Reshaping an antibody Fv against a bacterial acylphosphatase

An arginine on a helix of the target, a bacterial acylphosphatase, stood out at this site because both chains of the starting antibody Fv met it. All structures and binding effects here were computed estimates, and only experiments could confirm them.

Target: MVARHIIFSGTVQGVGFRFTAHRMAARHQLTGYVRNLSDGTVEMLAQGSAGDIEDCIRDIQQSLIGHIREIKTEEAPPNPRYADFRITF

Starting design: VH: QVQLVQSGAEVKKPGASVKVSCKASGYTFAEYSINWMRQAPGQGLEWMGWIAPVENMTTYADKFQGRVTFTLDTSISTAYMELSRLRSDDTAVYYCARESGRGLALAYWGQGTLVTVSS VL: DVVMTQSPLSLPVTLGQPASISCRSSQSPGSSSGSRNLHWYLQKPGQSPQLLIYLVSKRASGVPDRFSGSGSGTDFTLKISRVEAEDVGVYYCMQAGLDPYTFGQGTKLEIK

Folding the sequences together gives this model.
């Protein structure tokens, strides 16, 4: 299990992004969260297999074609307190 | 502890509408979607769709598109399902359930609301 | 739509004996390899369904370890190692990997 911190930039707020990310993350058995940041980006913390995280991001990109300008990903330490994937505020 | 409490049983005539409520407690309402299912007498479960509090996103199963509407009142943590143009084969127990963030499993269910449609 | 087919539809069992319920999907429920959004529910007489097994094999909170789930691809199995009286009810599999979510027809477990 790995954890990744992901920032999505572009026209990503107010377009159903958090809902889409939640749905895709749940379907890929990921834990963590997704939320809007005050700078207009969307933050996602995703935990699971590296392949499932990559597939989740790909599915989000396909669902939101034309909205994502940039994706920044960093490795993060896993946090077992995340038991599911949540939309947070 | 998560709890979903639904409104009471209803008897309706064909052609009428019904609105079932589902009041949630024990979690932050905005963080999870509410799904609606129904179960006709002696039959299995049927998924009707879901509503997410984030941006009021909805999905309806094709069978119900155009007849069902999901709404929310976030100030009282309550979801609603309205089904219009009722027919006798809409007689069923209607359930709300909160999905989990793991595989979209339906982890918490309301007690069910019997809707009887008879002339 | 993904069609979920359970067998048997009626399962009489002697107390203390094992039980096994099969669930087959018409296509793989999900887009990623190894990820399976297949869940099992128990509806006891007069009650709402309750989550029993999620993600093929994980037990929900409070579910005894005599319940186990397994499977891959399109074939899934719920097993009860020793059936108890409280296990009576209708068991449903459900896939949530593709819209619409679909349930199996249900398997009614009874004590004979």
């Amino acid at each position: 299990m790995v954890a990744r911190h992901i920032i999505f930039s572009g026209t990503v707020q107010g377009v159903g992004f958090r809902f889409t990310a939640h749905r895709m993350a749940a379907r890929h058995q990921l834990t963590g969260y997704v939320r809007n940041l005050s700078d207009g980006t969307v933050e996602m913390l995703a935990q699971g297999s590296a392949g499932d995280i990559e597939d989740c991001i790909r599915d989000i990109q396909q669902s939101l074609i034309g909205h994502i300008r940039e994706i920044k990903t960093e490795e993060a330490p896993p946090n077992p307190r995340y038991a599911d994937f949540r939309i947070t505020f | 502890q998560v709890q979903l409490v639904q409104s009471g049983a209803e008897v309706k005539k064909p052609g009428a509408s019904v609105k079932v409520s589902c009041k949630a407690s024990g979690y932050t309402f905005a963080e999870y979607s509410i799904n609606w299912m129904r179960q006709a007498p002696g039959q299995g479960l049927e998924w009707m769709g879901w509503i997410a509090p984030v941006e009021n996103m909805t999905t309806y199963a094709d069978k119900f598109q155009g007849r069902v509407t999901f709404t929310l009142d976030t100030s009282i943590s309550t979801a609603y399902m309205e089904l219009s143009r009722l027919r006798s084969d809409d007689t069923a127990v209607y359930y709300c359930a909160r999905e989990s963030g793991r595989g979209l499993a339906l982890a918490y269910w309301g007690q069910g609301t019997l809707v009887t449609v008879s002339s | 739509d993904v069609v979920m087919t359970q067998s048997p539809l009626s399962l009489p069992v002697t107390l203390g004996q094992p039980a096994s319920i099969s669930c087959r999907s018409s296509q793989s429920p999900g887009s990623s390899s190894g990820s399976r959004n297949l869940h099992w529910y128990l509806q006891k007489p007069g009650q709402s369904p309750q989550l029993l097994i999620y993600l093929v094999s994980k037990r929900a909170s409070g579910v005894p370890d005599r319940f186990s789930g397994s499977g891959s691809g399109t074939d899934f199995t719920l097993k009860i190692s020793r059936v108890e009286a409280e296990d009576v009810g209708v068991y449903y599999c459900m896939q949530a990997g593709l819209d619409p979510y679909t349930f199996g027809q249900g398997t009614k477990l009874e004590i004979k």

Numbering is sequential along each chain, not by an antibody scheme. Binder residues are marked VH or VL, and unmarked residues belong to the target.

That arginine, R27, formed hydrogen bonds with VL N37 and the backbones of VL A96 and VL G97, while VL D99 made salt bridges to it and to R23. VH W50, VH A52 and VH M57 gathered around F19, and VH L104 lay along R23, A26 and R27. Elsewhere, VH E55 paired with R18 and VH E31 with R86. This design was the first reference, the best design so far, on which a trial was built and against which it was judged.

Trial 1 combined VH M57→F, VL D99→L and VL Y101→D, and in predicted binding it was a large step backward. The variant could not be placed reliably on the target, so its contacts were unknown. It had given up the methionine against G16 and F19 and the aspartate paired with R23 and R27, but no single mutation could be blamed.

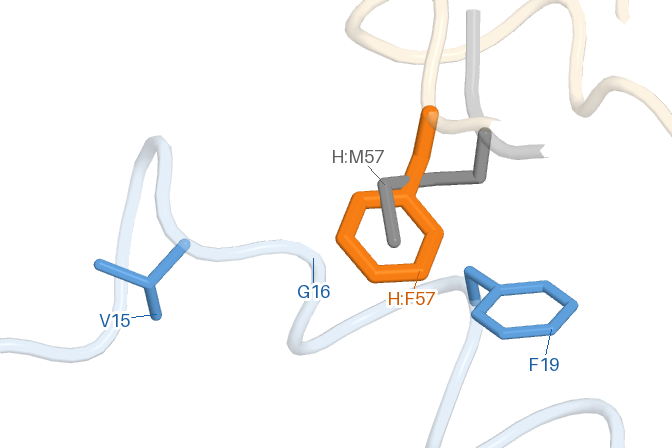
VH M57→F is shown near V15, G16 and F19, with the old side chain gray, the new one orange and target residues blue. In every panel, a dashed line is a polar contact in that particular model; the text follows the consensus of the predictions, so the two can differ.

With VH G103→E and VL S31→D in trial 2, binding was expected to decrease. The glycine's backbone hydrogen bond to A26 disappeared, as did that between VH G101 and F85. The new aspartate sat near the target's D55 and D59. A disturbed loop and repulsion between acids were both plausible causes.

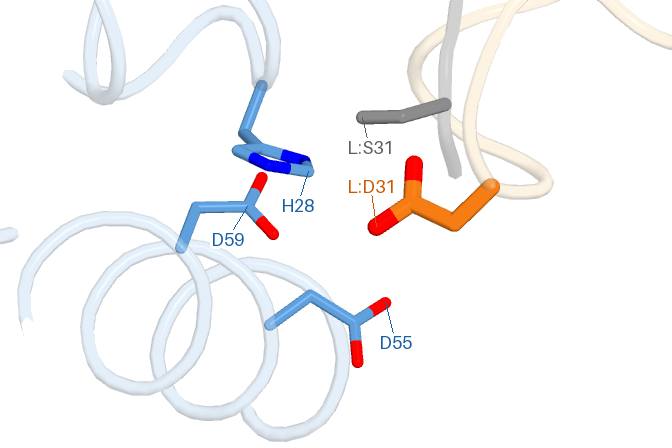
VL S31→D is shown with target H28, D55 and D59.

Trial 3 introduced VL R36→Q, VL L98→W and VL D99→L, a variant expected to bind more weakly than the reference. The first two positions only grazed the target, before and after. The leucine could not replace the salt bridges to R23 and R27, probably the main cost, and VL A96 also lost its bond to R27.

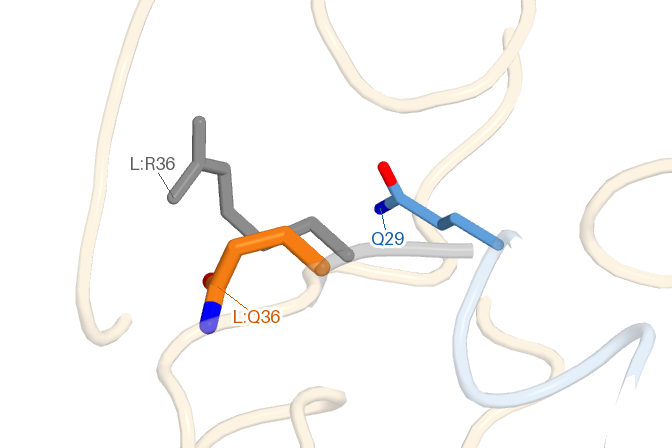
VL R36→Q is shown beside target Q29.

Trial 4, with VH Y32→N, VH R102→V and VH L104→E, gave a weaker predicted binder. The asparagine lost the tyrosine's contacts with D84 and R86, the valine kept D84 but not A83, and the glutamate hardly reached the helix where leucine had rested. Lost packing seemed to outweigh any benefit of an acid near R23.

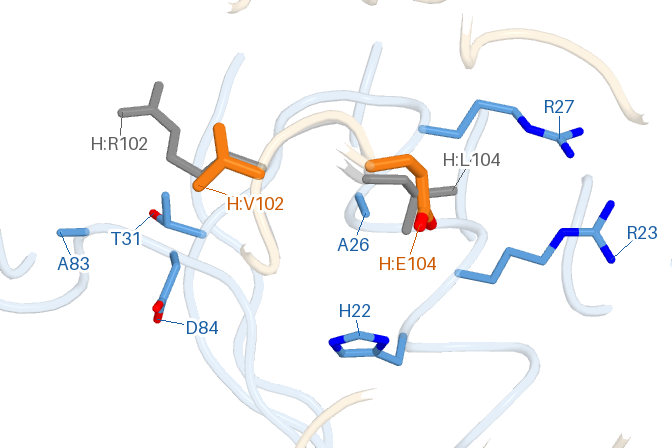
VH L104→E and VH R102→V are shown with target R23, A26, R27, A83 and D84.

Trial 5 evaluated VH V54→M and VL N37→G, which hurt modelled binding. The methionine met R18, I87 and F89 just as valine had. The glycine, however, lost the asparagine's packing on R27 and its hydrogen bond to that residue's backbone, making it the likelier cause.

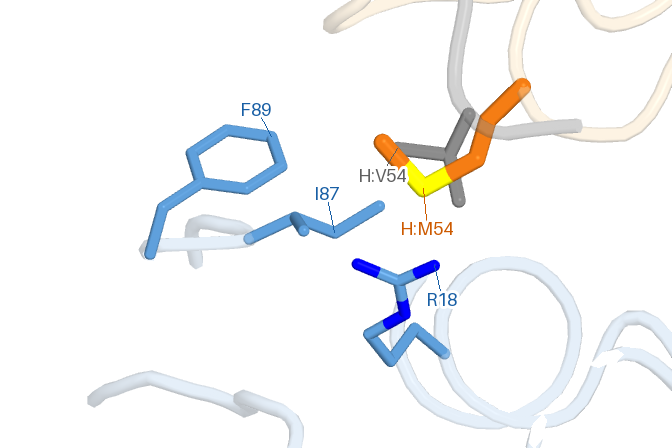
VH V54→M is shown with target R18, I87 and F89.

Trial 6 paired VH E55→D with VL G34→R, and in predicted binding it was an improvement. The shorter acid kept the salt bridge to R18 and the hydrogen bond to the G16 backbone. Where glycine had made no lasting contact, the arginine reached D59, a pairing that may have outweighed its closeness to the positive R27. Both mutations entered the reference.

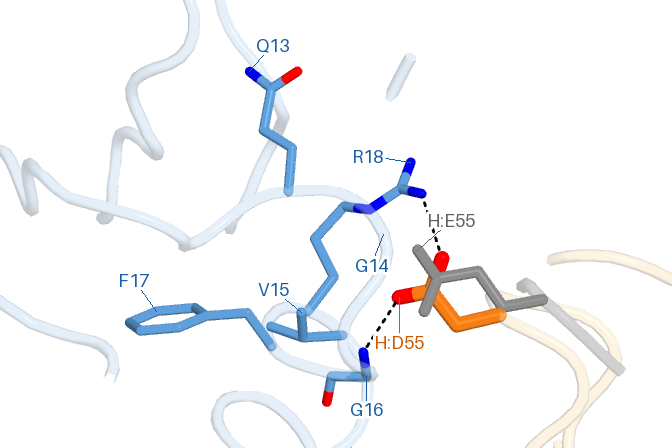
VH E55→D is shown with target G14, G16 and R18.

In trial 7, VH S33→D joined the reversions VH D55→E and VL R34→G, and binding was expected to fall. The salt bridges to R18 and D59 were lost, and the new aspartate only brushed F19, against which serine had packed. Glutamate had reached R18 in the starting design, so its length alone was an unlikely explanation.

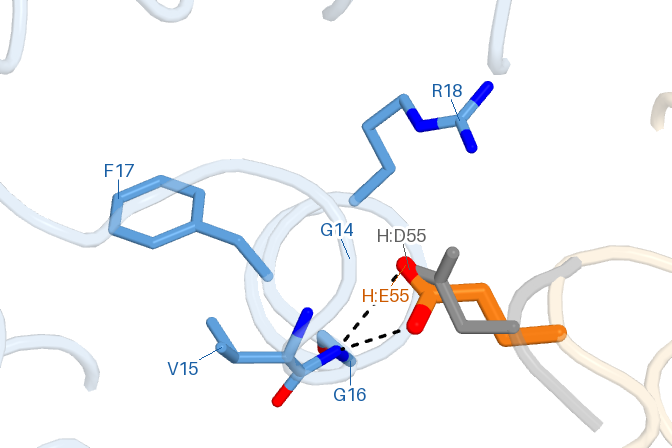
VH D55→E is shown with target G14, V15, G16 and R18.

Trial 8 made VH A30→D, VH S33→D and VH D55→M, and the variant was expected to bind more weakly. VH D30 still touched F89, and VH D33 gained a salt bridge to R23, although VH E99 lost its own. The methionine kept only the contact with G14, suggesting that R18 and the G16 backbone were better served by an acid.

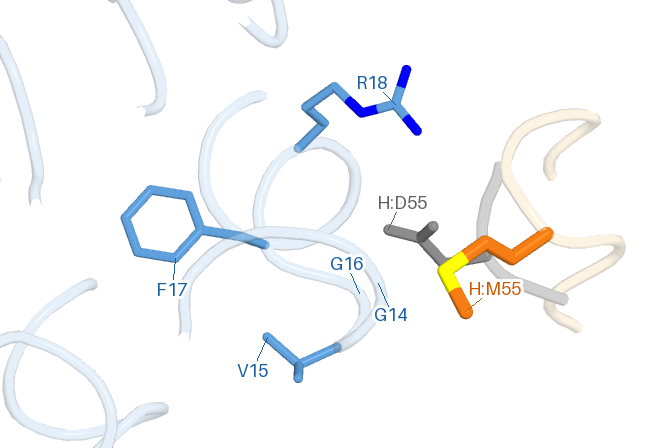
VH D55→M is shown with target G14, G16 and R18.

Trial 9, with VH E31→Q and VH G101→Y, produced a stronger predicted binder. The glutamine traded a salt bridge with R86 for packing against it and a hydrogen bond to the I87 backbone. The tyrosine rested on D84, whereas glycine had scarcely met the target, and VH Y32 settled against H22. Either mutation could have supplied the gain, and both were carried forward.

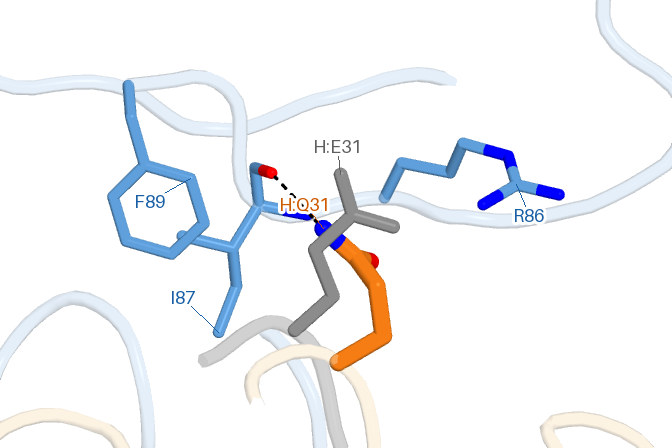
VH E31→Q is shown with target R86, I87 and F89.

Trial 10 tested VH A30→P and VL R36→K, which neither helped nor hurt computed binding. Proline met F89 as alanine had. Lysine stayed against Q29 but lost the arginine's hydrogen bond to it and the salt bridge to D52. Such bonds can be worth little when water competes for them. The reference was unchanged.

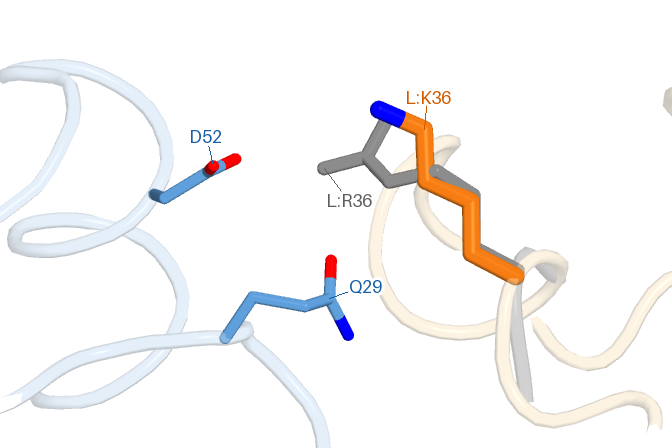
VL R36→K is shown with target Q29 and D52.

Trial 11 combined VH Y32→T and VL N37→I, a step backward in predicted binding. Threonine did not reach H22 as the ring had. Isoleucine still leaned on R27 but had no polar side chain to bond with its backbone. As in trial 5, that bond may have mattered, though packing on F89 was also lost.

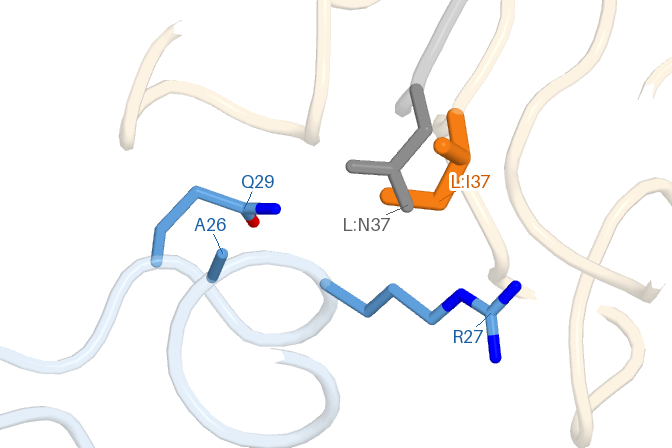
VL N37→I is shown with target A26, R27 and Q29.

With VH A30→L and VH Y101→G in trial 12, binding was expected to decrease. Leucine preserved the contact with F89, but glycine left D84 only lightly touched from that position, and VH Y32 shifted from H22 to D84 and R86. This suggested that the tyrosine had contributed in trial 9.

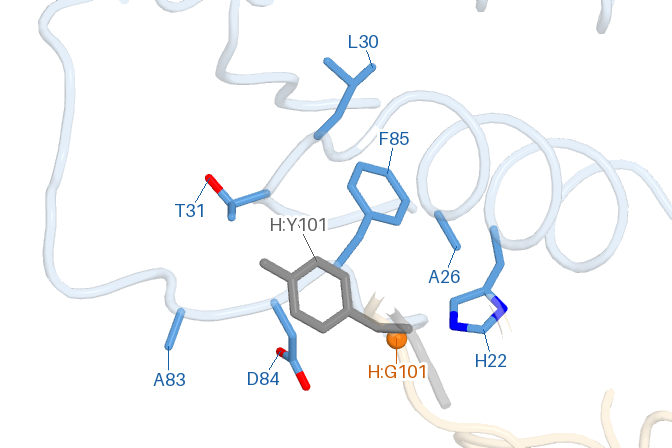
VH Y101→G is shown with target H22, A26, D84 and F85.

Trial 13 introduced VH Y101→F and VL A96→Y, a variant expected to bind far more weakly. Phenylalanine still lay on D84, and VL Y96 kept the backbone bond to R27, so their own contacts did not explain the drop. However, VL G97 lost its bond to R27 and VL D99 its bridge to R23, perhaps because the bulky tyrosine displaced their loop.

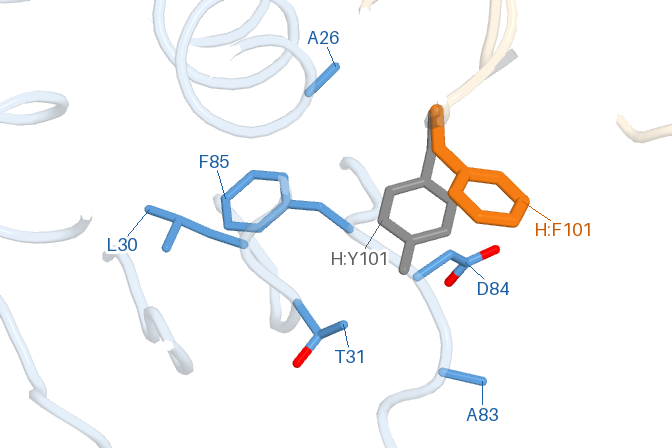
VH Y101→F is shown with target A83, D84 and F85.

Trial 14, with VH W50→Q and VL Y101→R, gave a binder predicted to be about as effective as the reference. Glutamine kept the tryptophan's contact with F19 but not R23. Arginine replaced a hydrogen bond to R23 with a like charge near R23 and R27. The contacts did not explain this tolerance, and neither mutation was kept.

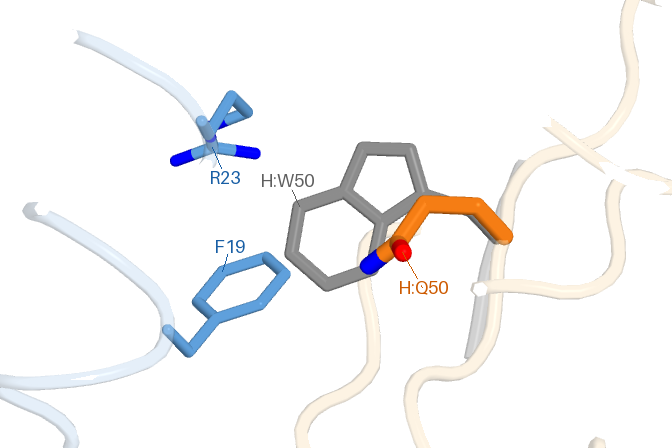
VH W50→Q is shown with target F19 and R23.

Trial 15 evaluated VL R34→G and VL D99→L, which badly hurt modelled binding. Neither new residue held a contact, so their predecessors' salt bridges to D59, R23 and R27 were gone, along with the bond from VL A96 to R27. New hydrogen bonds from VH apparently could not compensate.

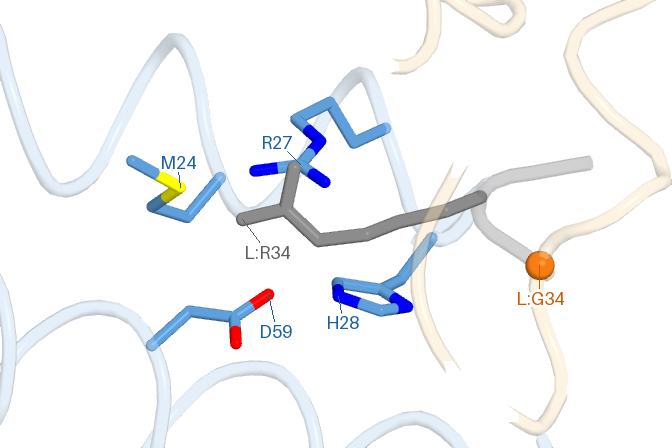
VL R34→G is shown with target R27, H28 and D59.

Trial 16 combined VH A30→L, VL G30→P and VL S33→G, an improvement in predicted binding. Leucine kept the contact with F89. The new glycine let go of H28 but retained the backbone bond to Q29, while VL S31 gained packing on target D55 and VL R34 on R27. Proline made no lasting contact, so any benefit from it may have come through loop shape. All three entered the reference.

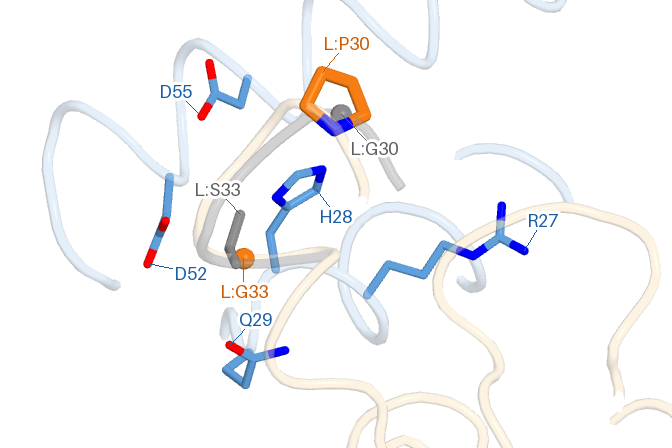
VL S33→G and VL G30→P are shown with target R27, H28, Q29 and D55.

With VH S33→E, VL G33→S and VL D99→L in trial 17, binding was expected to fall sharply. The glutamate packed against F19 and paired with R23, and the restored serine regained H28. Yet the leucine again gave up the salt bridges to R23 and R27, and VL A96 lost its bond to R27. An acid reaching only R23 seemed a poor substitute.

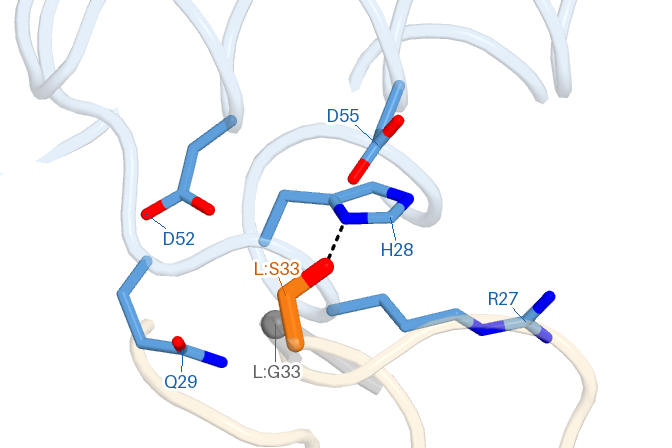
VL G33→S is shown with target H28 and Q29.

Trial 18 made VH Q31→Y, VL N37→D and VL G97→W, and the variant was expected to bind far more weakly. No dependable model of the complex emerged. The glutamine had contacted H22, R86 and I87, and both VL positions had bordered R27, so crowding by the large rings was possible but unproven.

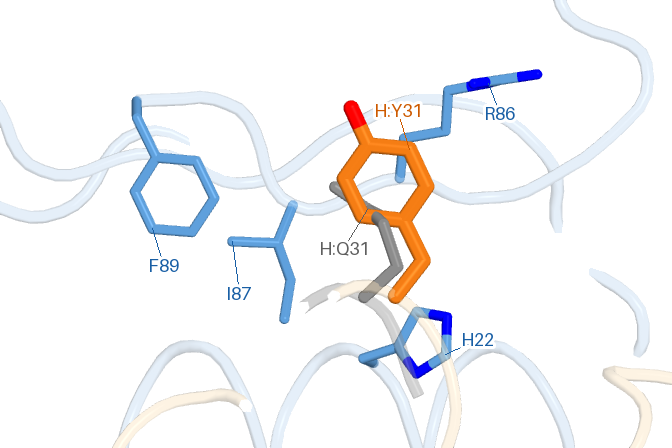
VH Q31→Y is shown with target H22, R86, I87 and F89.

The best design overall came from trial 16 and was predicted to bind far better than the start. It carried VH A30→L, VH E31→Q, VH E55→D, VH G101→Y, VL G30→P, VL S33→G and VL G34→R.

Final design: VH: QVQLVQSGAEVKKPGASVKVSCKASGYTFLQYSINWMRQAPGQGLEWMGWIAPVDNMTTYADKFQGRVTFTLDTSISTAYMELSRLRSDDTAVYYCARESYRGLALAYWGQGTLVTVSS VL: DVVMTQSPLSLPVTLGQPASISCRSSQSPPSSGRSRNLHWYLQKPGQSPQLLIYLVSKRASGVPDRFSGSGSGTDFTLKISRVEAEDVGVYYCMQAGLDPYTFGQGTKLEIK

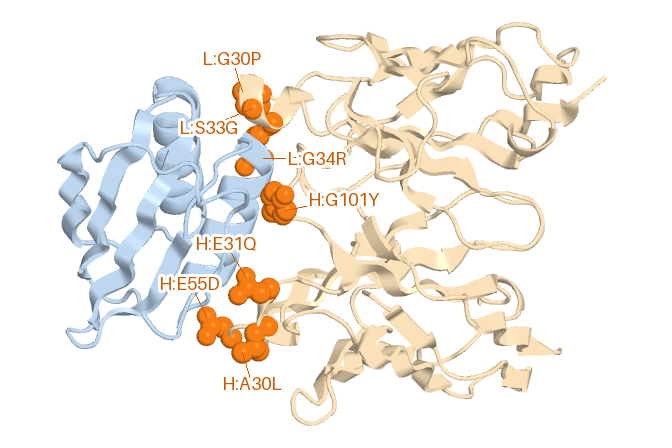
The final complex is shown with the target pale blue, the binder pale orange and side chains that differ from the start as orange spheres.

The predictions favored, most consistently, a binder that satisfied R23 and R27. That meant an acid at VL 99, asparagine at VL 37, small residues at VL 96 and VL 97, and VH G103 and VH L104 against the helix. Every variant with VL D99→L fared worse, although mutations always came in groups and individual roles remained inferences.

Around that core, the predictions favored aspartate at VH 55 for R18 and the G16 backbone, arginine at VL 34 for D59, glutamine at VH 31 for R86 and I87, and tyrosines at VH 32 and VH 101 for H22 and D84. Nonpolar residues covered F19 and F89, and VL P30 with VL G33 seemed to suit their loop, while VH 30, VH 50, VL 36 and VL 101 allowed some change. The changes to avoid appeared to be removing the acids that faced R18, R23 and R27, placing an acid beside target D55 and D59, and adding bulky rings where the VL backbone approached R27.